Designing a minibinder against a cysteine-rich CPCC domain protein

The target is a cysteine-rich CPCC domain-containing protein from Bacillota. Its site combines an exposed strand with neighbouring loops bearing hydrophobic and acidic side chains. All structures and outcomes here are computed, and none is measured in an assay.

Target sequence: MSKKEYKYLPEVKSREIISNQSNDEVYVKGNSPCPCCGFITIPNNGNALSYVCPVCLWEIDLFLKSDNEASDLNHGLTLIEARKNYKDYGAVLYNLKEYSREPLEKEYPNK

Starting binder, 86 residues: REYLRRFYEVLRSRAGELGITDFEIRLIYRFVAASEQGRPRVQIEPGEYVNIEPLSEEERRAFERALREDPEEMLRRLLELVRSLQ

The two are predicted to dock like this:
């Protein structure tokens, strides 16, 4: 008898590696500031649990109640720590810096 | 959402005995979130993504119900999924 399809899980279609200079076509268009770096990289008005900011690599954790609470989605980092790390070397963790990118012009918040 | 937090607690409490790695836990988190929000893509590793067919709104409601009512089975299915990508 064939296996029953799991209607509750999404179907994986393809796997992609992102190494292109033209990166804005790969990432979902943001409309909300990243709580770590502040650039407008987060989609769905910020309601994007587990979405990884392409600039600083903070993973959105909607369960955090304060900036000093450790995030299970971010290796136990707090937002306070992640913001300091971003300012110091351009990513939430030093070993992730090579995967970060500069913000696009459209990702800068308005003044 | 409280049902997600409860599911994540089940995952973490069972991770040691099921041999679920920190990497696999984070992948499960991402698939759960993408499924719940109907997102078309999940990050596997820095610089690598899988494209998915998002769940319909009706399928998302069923997903939420299953996470609440049968978290152990959903954990098993999600673990099987993330391990199939390796």
């Amino acid at each position: 008898m064939s296996k029953k399809e799991y209607k509750y899980l999404p179907e994986v279609k393809s796997r992609e590696i992102i190494s292109n200079q033209s990166n804005d076509e790969v990432y979902v268009k943001g409309n909300s500031p990243c709580p770590c770096c502040g650039f407008i990289t987060i989609p769905n008005n910020g309601n994007a649990l587990s979405y990884v900011c392409p600039v600083c690599l903070w993973e959105i954790d909607l369960f955090l109640k304060s900036d000093n609470e450790a995030s299970d989605l971010n290796h136990g980092l707090t937002l306070i720590e992640a913001r300091k790390n971003y300012k110091d070397y351009g990513a939430v963790l030093y070993n992730l810096k090579e995967y970060s990118r500069e913000p696009l012009e459209k990702e800068y918040p308005n003044k | 959402r409280e049902y997600l937090r409860r599911f994540y607690e089940v995952l973490r409490s069972r991770a040691g005995e099921l041999g679920i790695t920190d990497f696999e836990i984070r992948l499960i988190y991402r698939f759960v979130a993408a499924s719940e929000q109907g997102r078309p893509r999940v990050q596997i590793e820095p610089g690598e993504y899988v494209n998915i067919e998002p769940l319909s709104e009706e399928e998302r409601r069923a997903f939420e119900r299953a996470l609440r009512e049968d978290p152990e089975e959903m954990l098993r299915r999600l673990l099987e999924l993330v391990r199939s990508l390796q």

The binder's second strand pairs with target residues E11 to I18. Its first two helices face target L49, F63 and L73, while its last two cover target Y8 and L9. Each candidate makes substitutions in the running best, initially this starting binder.

1. Does Q37L/A66K improve binding to the target? No, predicted binding worsens. In helix 2, leucine keeps the contact with target A48 but gives up glutamine's hydrogen bond to the target N47 backbone. In helix 3, the new lysine reaches target Y8, and binder A62 loses its contact with that ring. The pairing leaves open which substitution is responsible.

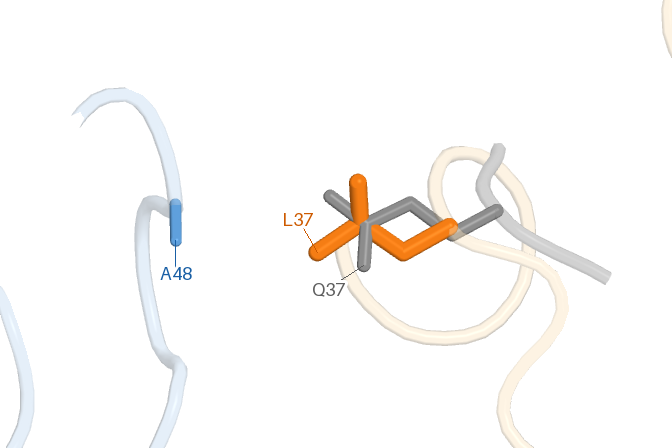
Q37L beside target A48, with the old binder laid onto the new pose, the old side chain gray, the new one orange and target residues blue. The close-ups each come from a single predicted structure, whose polar contacts are dashed; the text follows the consensus of the predictions, so the two can differ.

2. How would you describe the impact of E48D/I52K? Negative, the prediction says. Both sit in strand 2, where the shorter aspartate preserves the salt bridge to target R15. Binder I52 lies against target P10, E11 and V12, but lysine keeps only P10. Putting a charge in place of that branched hydrophobic side chain is the likelier cost.

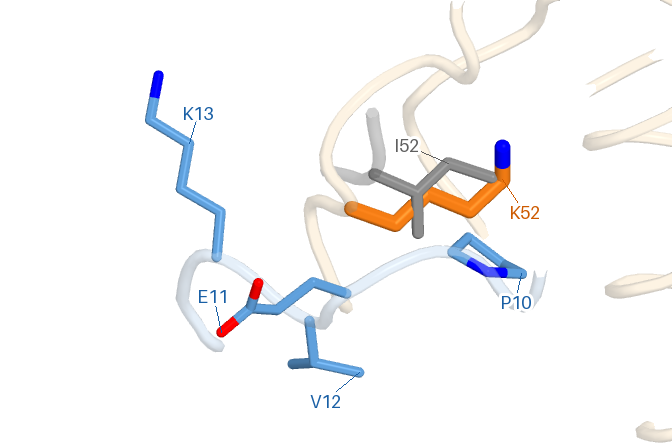
I52K beside target P10, E11, V12 and K13.

3. Would A62Y help or hurt the interaction? It is predicted to hurt. The helix 3 alanine touches target Y8, whereas tyrosine rests against target Y6 and hydrogen-bonds to it. Binder R5 also loses a hydrogen bond to the target F63 backbone. These exchanges do not clearly explain the decline.

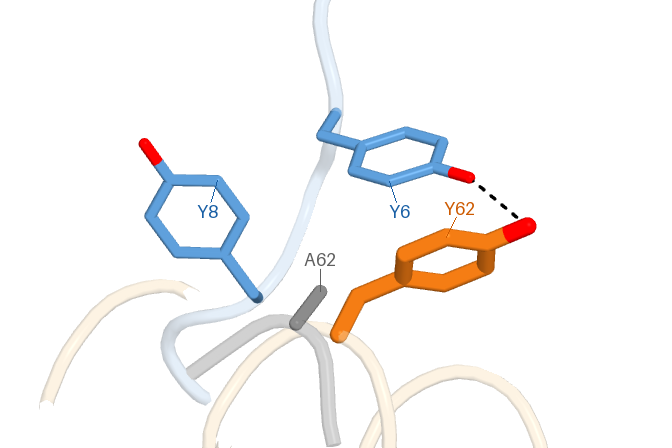
A62Y with target Y6 and Y8.

4. What is your verdict on P46V/I52E: a help, a hindrance or neither? A large hindrance to predicted binding. Beforehand, binder loop residue P46 meets target Y99, and I52 covers target P10 to V12. The candidate cannot be placed reliably, so its contacts are unknown. Position 52 may dislike either charge, though losing the rigid proline could also matter.

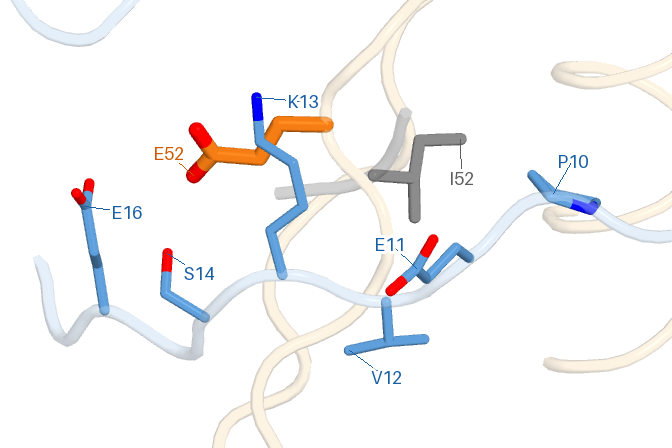
I52E near target P10, E11 and V12, with the candidate laid onto the earlier design's pose.

5. Suppose R77F were introduced: what would happen to binding? It is expected to weaken. The helix 4 arginine lies along target Y8, while phenylalanine contacts target Y6 instead. A long, positively charged side chain may suit the Y8 ring better than a rigid aromatic one does.

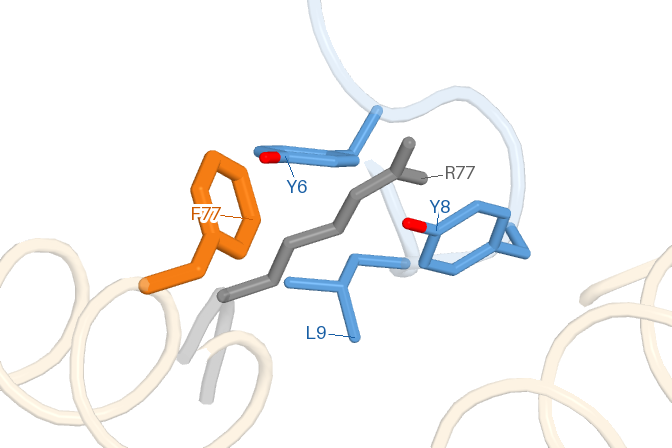
R77F among target Y6, Y8 and L9.

6. With Y29R/M74A, would the binder hold on more firmly? Yes, in the model, and this becomes the running best. In helix 2, arginine retains tyrosine's contact with target L73, adding a hydrogen bond to its backbone and a salt bridge to target E59. In helix 4, alanine surrenders most of methionine's contact with target Y8. Complementing the acidic residue may help, but neither substitution is tested alone.

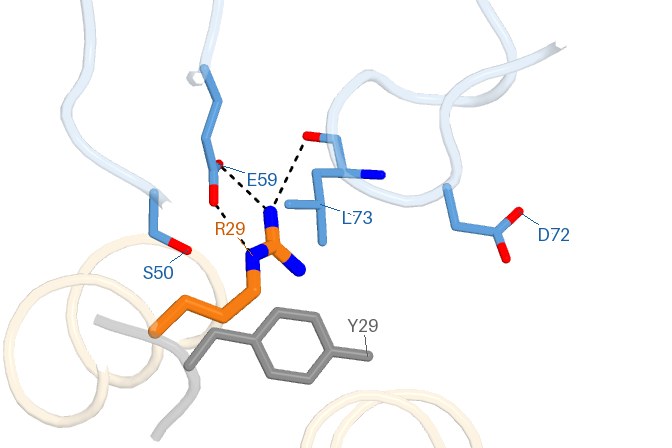
Y29R with target S50, E59, D72 and L73.

7. Does R39K improve binding? No, it makes computed binding worse. The binder's loop arginine touches target A48 and hydrogen-bonds to the target L49 backbone, whereas lysine only grazes target L49 and Y51. Since the charge is unchanged, arginine's reach and broad hydrogen-bonding tip probably matter.

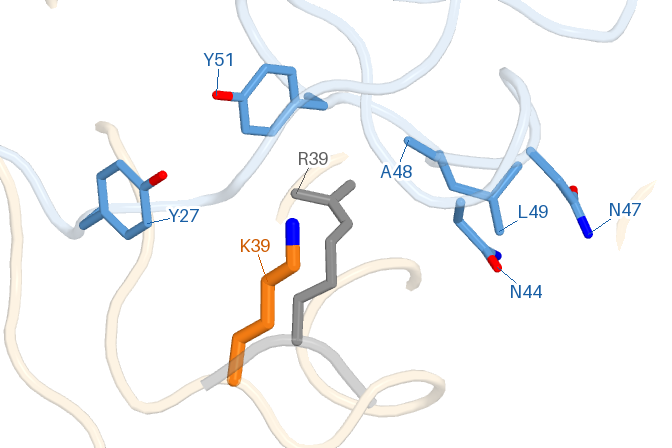
R39K near target A48, L49 and Y51.

8. How would you describe the effect of R39V/F63I? Strongly negative, as modelled, and the binder adopts a different pose. Loop position 39 leaves target A48 and L49 for V28. In helix 3, binder F63 had covered target Y8 and L9, but isoleucine finds no lasting partner. Shrinking both side chains may release two separate anchors.

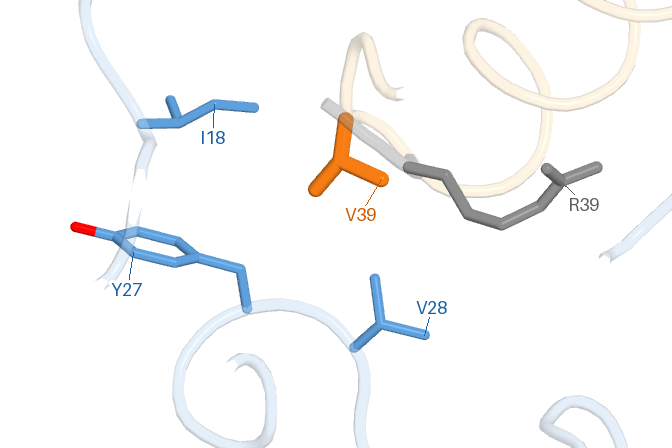
R39V near target I18, Y27 and V28, with the old binder laid onto the new pose.

9. Would R26T help or hurt? Neither, really, in the prediction, so R26 stays. This helix 2 arginine forms a salt bridge with target E59 and a hydrogen bond to the target L57 backbone, while threonine scarcely reaches E59. Binder R29 also loses its bridge to that glutamate, but binder R30 gains one, which may compensate.

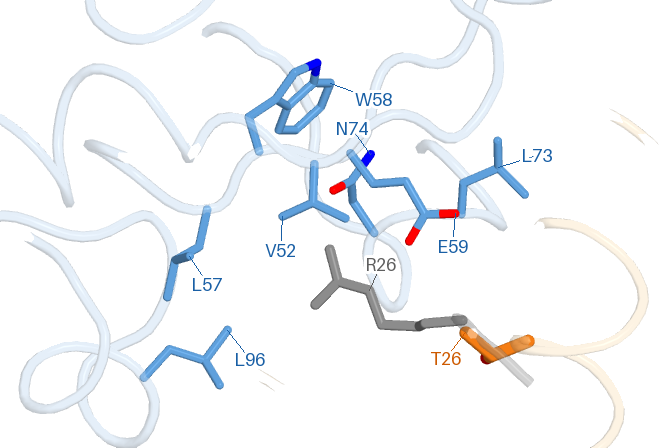
R26T with target L57, E59 and L73.

10. Is Q37P/P46L a help, a hindrance or neither? A severe hindrance, by computation. Binder Q37 had hydrogen-bonded to target N47 and L49, and binder P46 had rested on target Y99. No trustworthy arrangement emerges to show what replaces them. Proline lacks a backbone amide hydrogen and may disturb helix 2, while removing it from position 46 may loosen that loop.

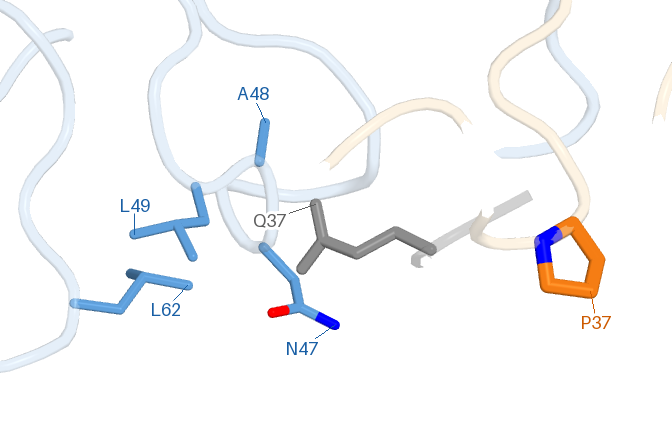
Q37P near target N47, A48 and L49, with the candidate laid onto the earlier design's pose.

11. Suppose the binder carried R41L/Q43F: what would happen? Predicted binding would weaken sharply. In strand 1, leucine contacts target Y27 where arginine had only brushed target V26. Phenylalanine still touches target V52 but loses glutamine's hydrogen bond to that backbone and its contact with target Y51. Leaving a backbone group unpartnered could be costly, although the two effects cannot be separated.

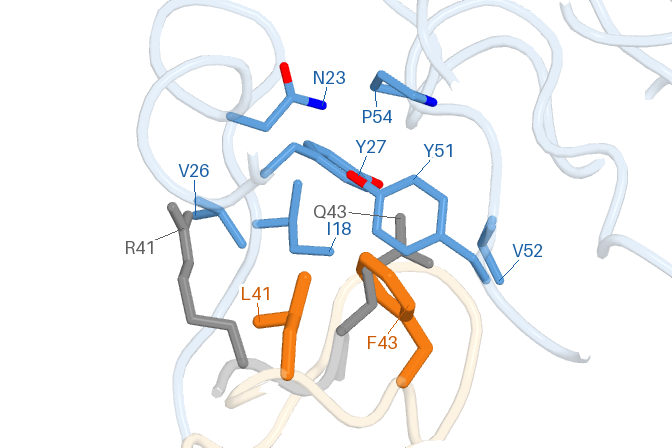
R41L/Q43F with target V26, Y27, Y51 and V52.

12. Would R39W/R77G give a firmer hold? No, the modelled hold is less firm. In the loop, tryptophan lies against target A48 and Y51 without arginine's hydrogen bond to the target L49 backbone. Glycine gives up a hydrogen bond to the target Y6 backbone and contact with target Y8, and may also destabilize helix 4. Either substitution could explain the result.

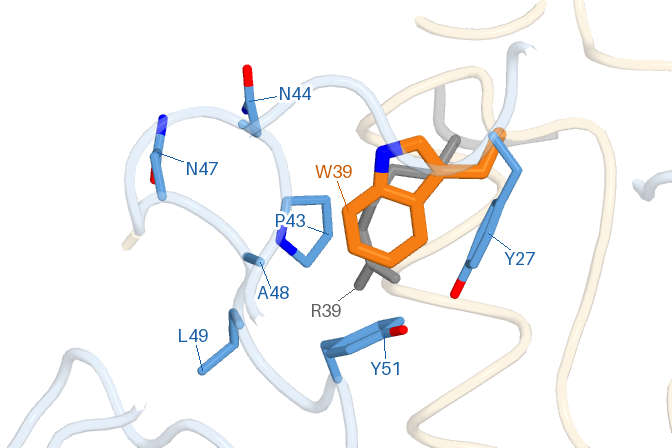
R39W beside target A48, L49 and Y51.

13. Does A33F/A62L improve binding? No, it is predicted to be far worse. Binder A33 in helix 2 sits against target L49, and A62 in helix 3 lightly touches target Y8. The larger replacements yield no dependable pose. Crowding is plausible, since an alanine already touching the target may have little room to grow.

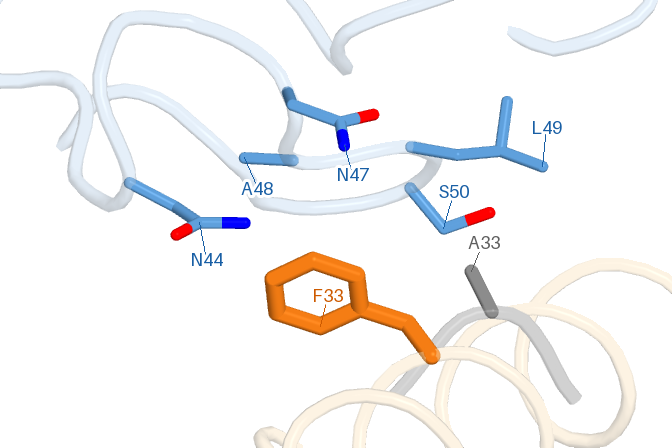
A33F near target A48, L49 and S50.

14. How would you rate the impact of L55G/E73N? Negligible, by prediction, and neither is carried forward. Glycine removes the loop leucine's contacts with target Y8, L9 and P10, while position 73 in helix 4 only skims target Y8 before and after. The contacts do not explain why that lost packing is tolerated.

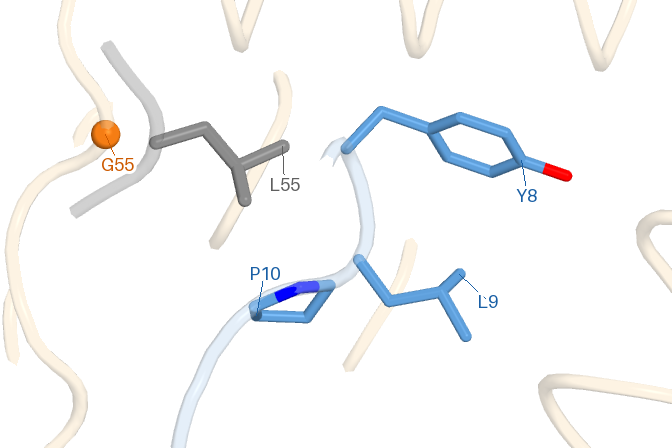
L55G with target Y8, L9 and P10.

15. Would N51H help or hurt the interaction? Neither, as computed, so the running best stands. In strand 2, histidine keeps the backbone pairing with target K13 and S14 and a hydrogen bond to target E16, losing asparagine's additional bond to S14. The backbone probably does much of the work here.

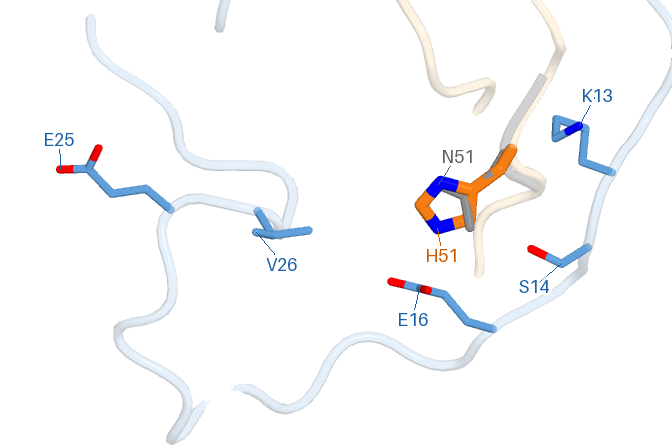
N51H beside target K13, S14 and E16.

16. What is your verdict on R29L/E73T? A predicted help, making this the running best. In helix 2, leucine trades arginine's polar bonds for hydrophobic contact with target L49, still touching target L73. Binder R30 takes over the salt bridge to target E59. In helix 4, threonine drops a marginal contact with target Y8. Dividing packing and charge pairing between neighbours may explain the gain, though E73T could contribute.

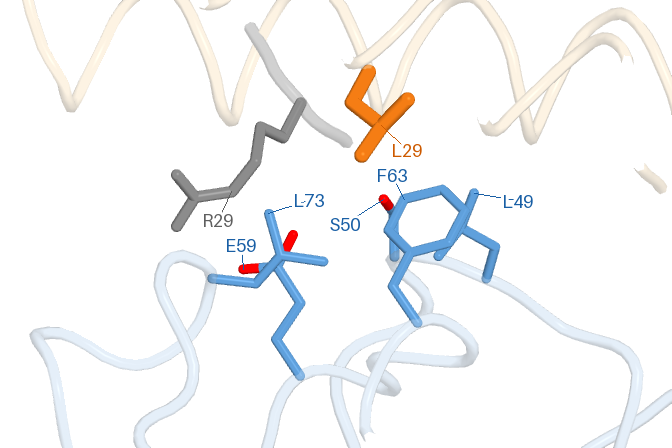
R29L among target L49, E59, F63 and L73.

17. Suppose Q37L were introduced alone: what would happen to binding? It is expected to improve, and the substitution is kept. Position 37 in helix 2 again exchanges a hydrogen bond to the target N47 backbone for leucine's contact with target A48, a plausible hydrophobic match. Binder Y8 and I25 also gain contact with target D72. The first candidate's decline may therefore reflect A66K or the different surrounding sequence.

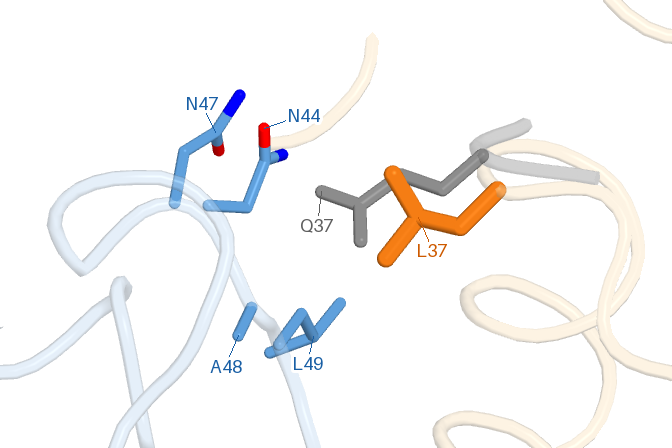
Q37L with target N44, N47, A48 and L49.

The overall best is candidate 17, carrying Y29L/Q37L/E73T/M74A. Its predicted binding is far better than the starting binder's, and its interface is modelled with confidence.

Final sequence: REYLRRFYEVLRSRAGELGITDFEIRLILRFVAASELGRPRVQIEPGEYVNIEPLSEEERRAFERALREDPETALRRLLELVRSLQ

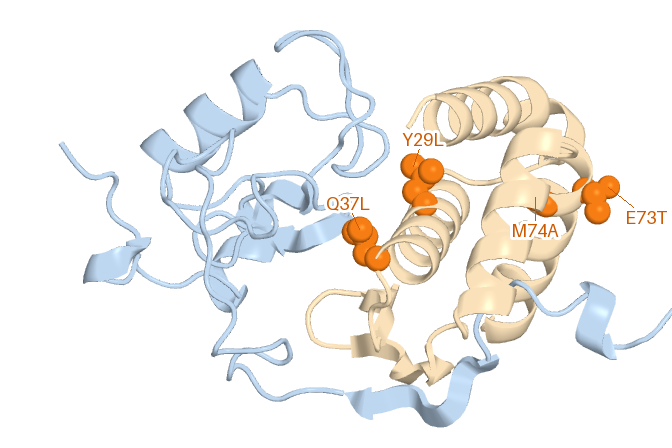
The whole final complex, with the target pale blue, the binder pale orange and side chains that differ from the start as orange spheres.

The predictions favor a binder whose residues 47 to 53 pair with the target's exposed strand, with hydrophobic I52 over target P10 to V12 and an acidic residue at 48 facing target R15. Along helix 2, they favor leucine at 29 against target F63 and L73, leucine at 37 against target A48, and an arginine within reach of target E59. Single substitutions support arginine at binder position 39, by the target L49 backbone, and at 77, by target Y8, as well as alanine over tyrosine at 62.

Paired substitutions suggest, less certainly, keeping the binder's small A33, hydrogen-bonding Q43, rigid P46 and aromatic F63. They also argue against charge at 52, lysine at 66, proline at 37 and glycine at 77. Binder positions 26, 51 and 55 appear more forgiving, accepting the replacements tried with little change in predicted binding.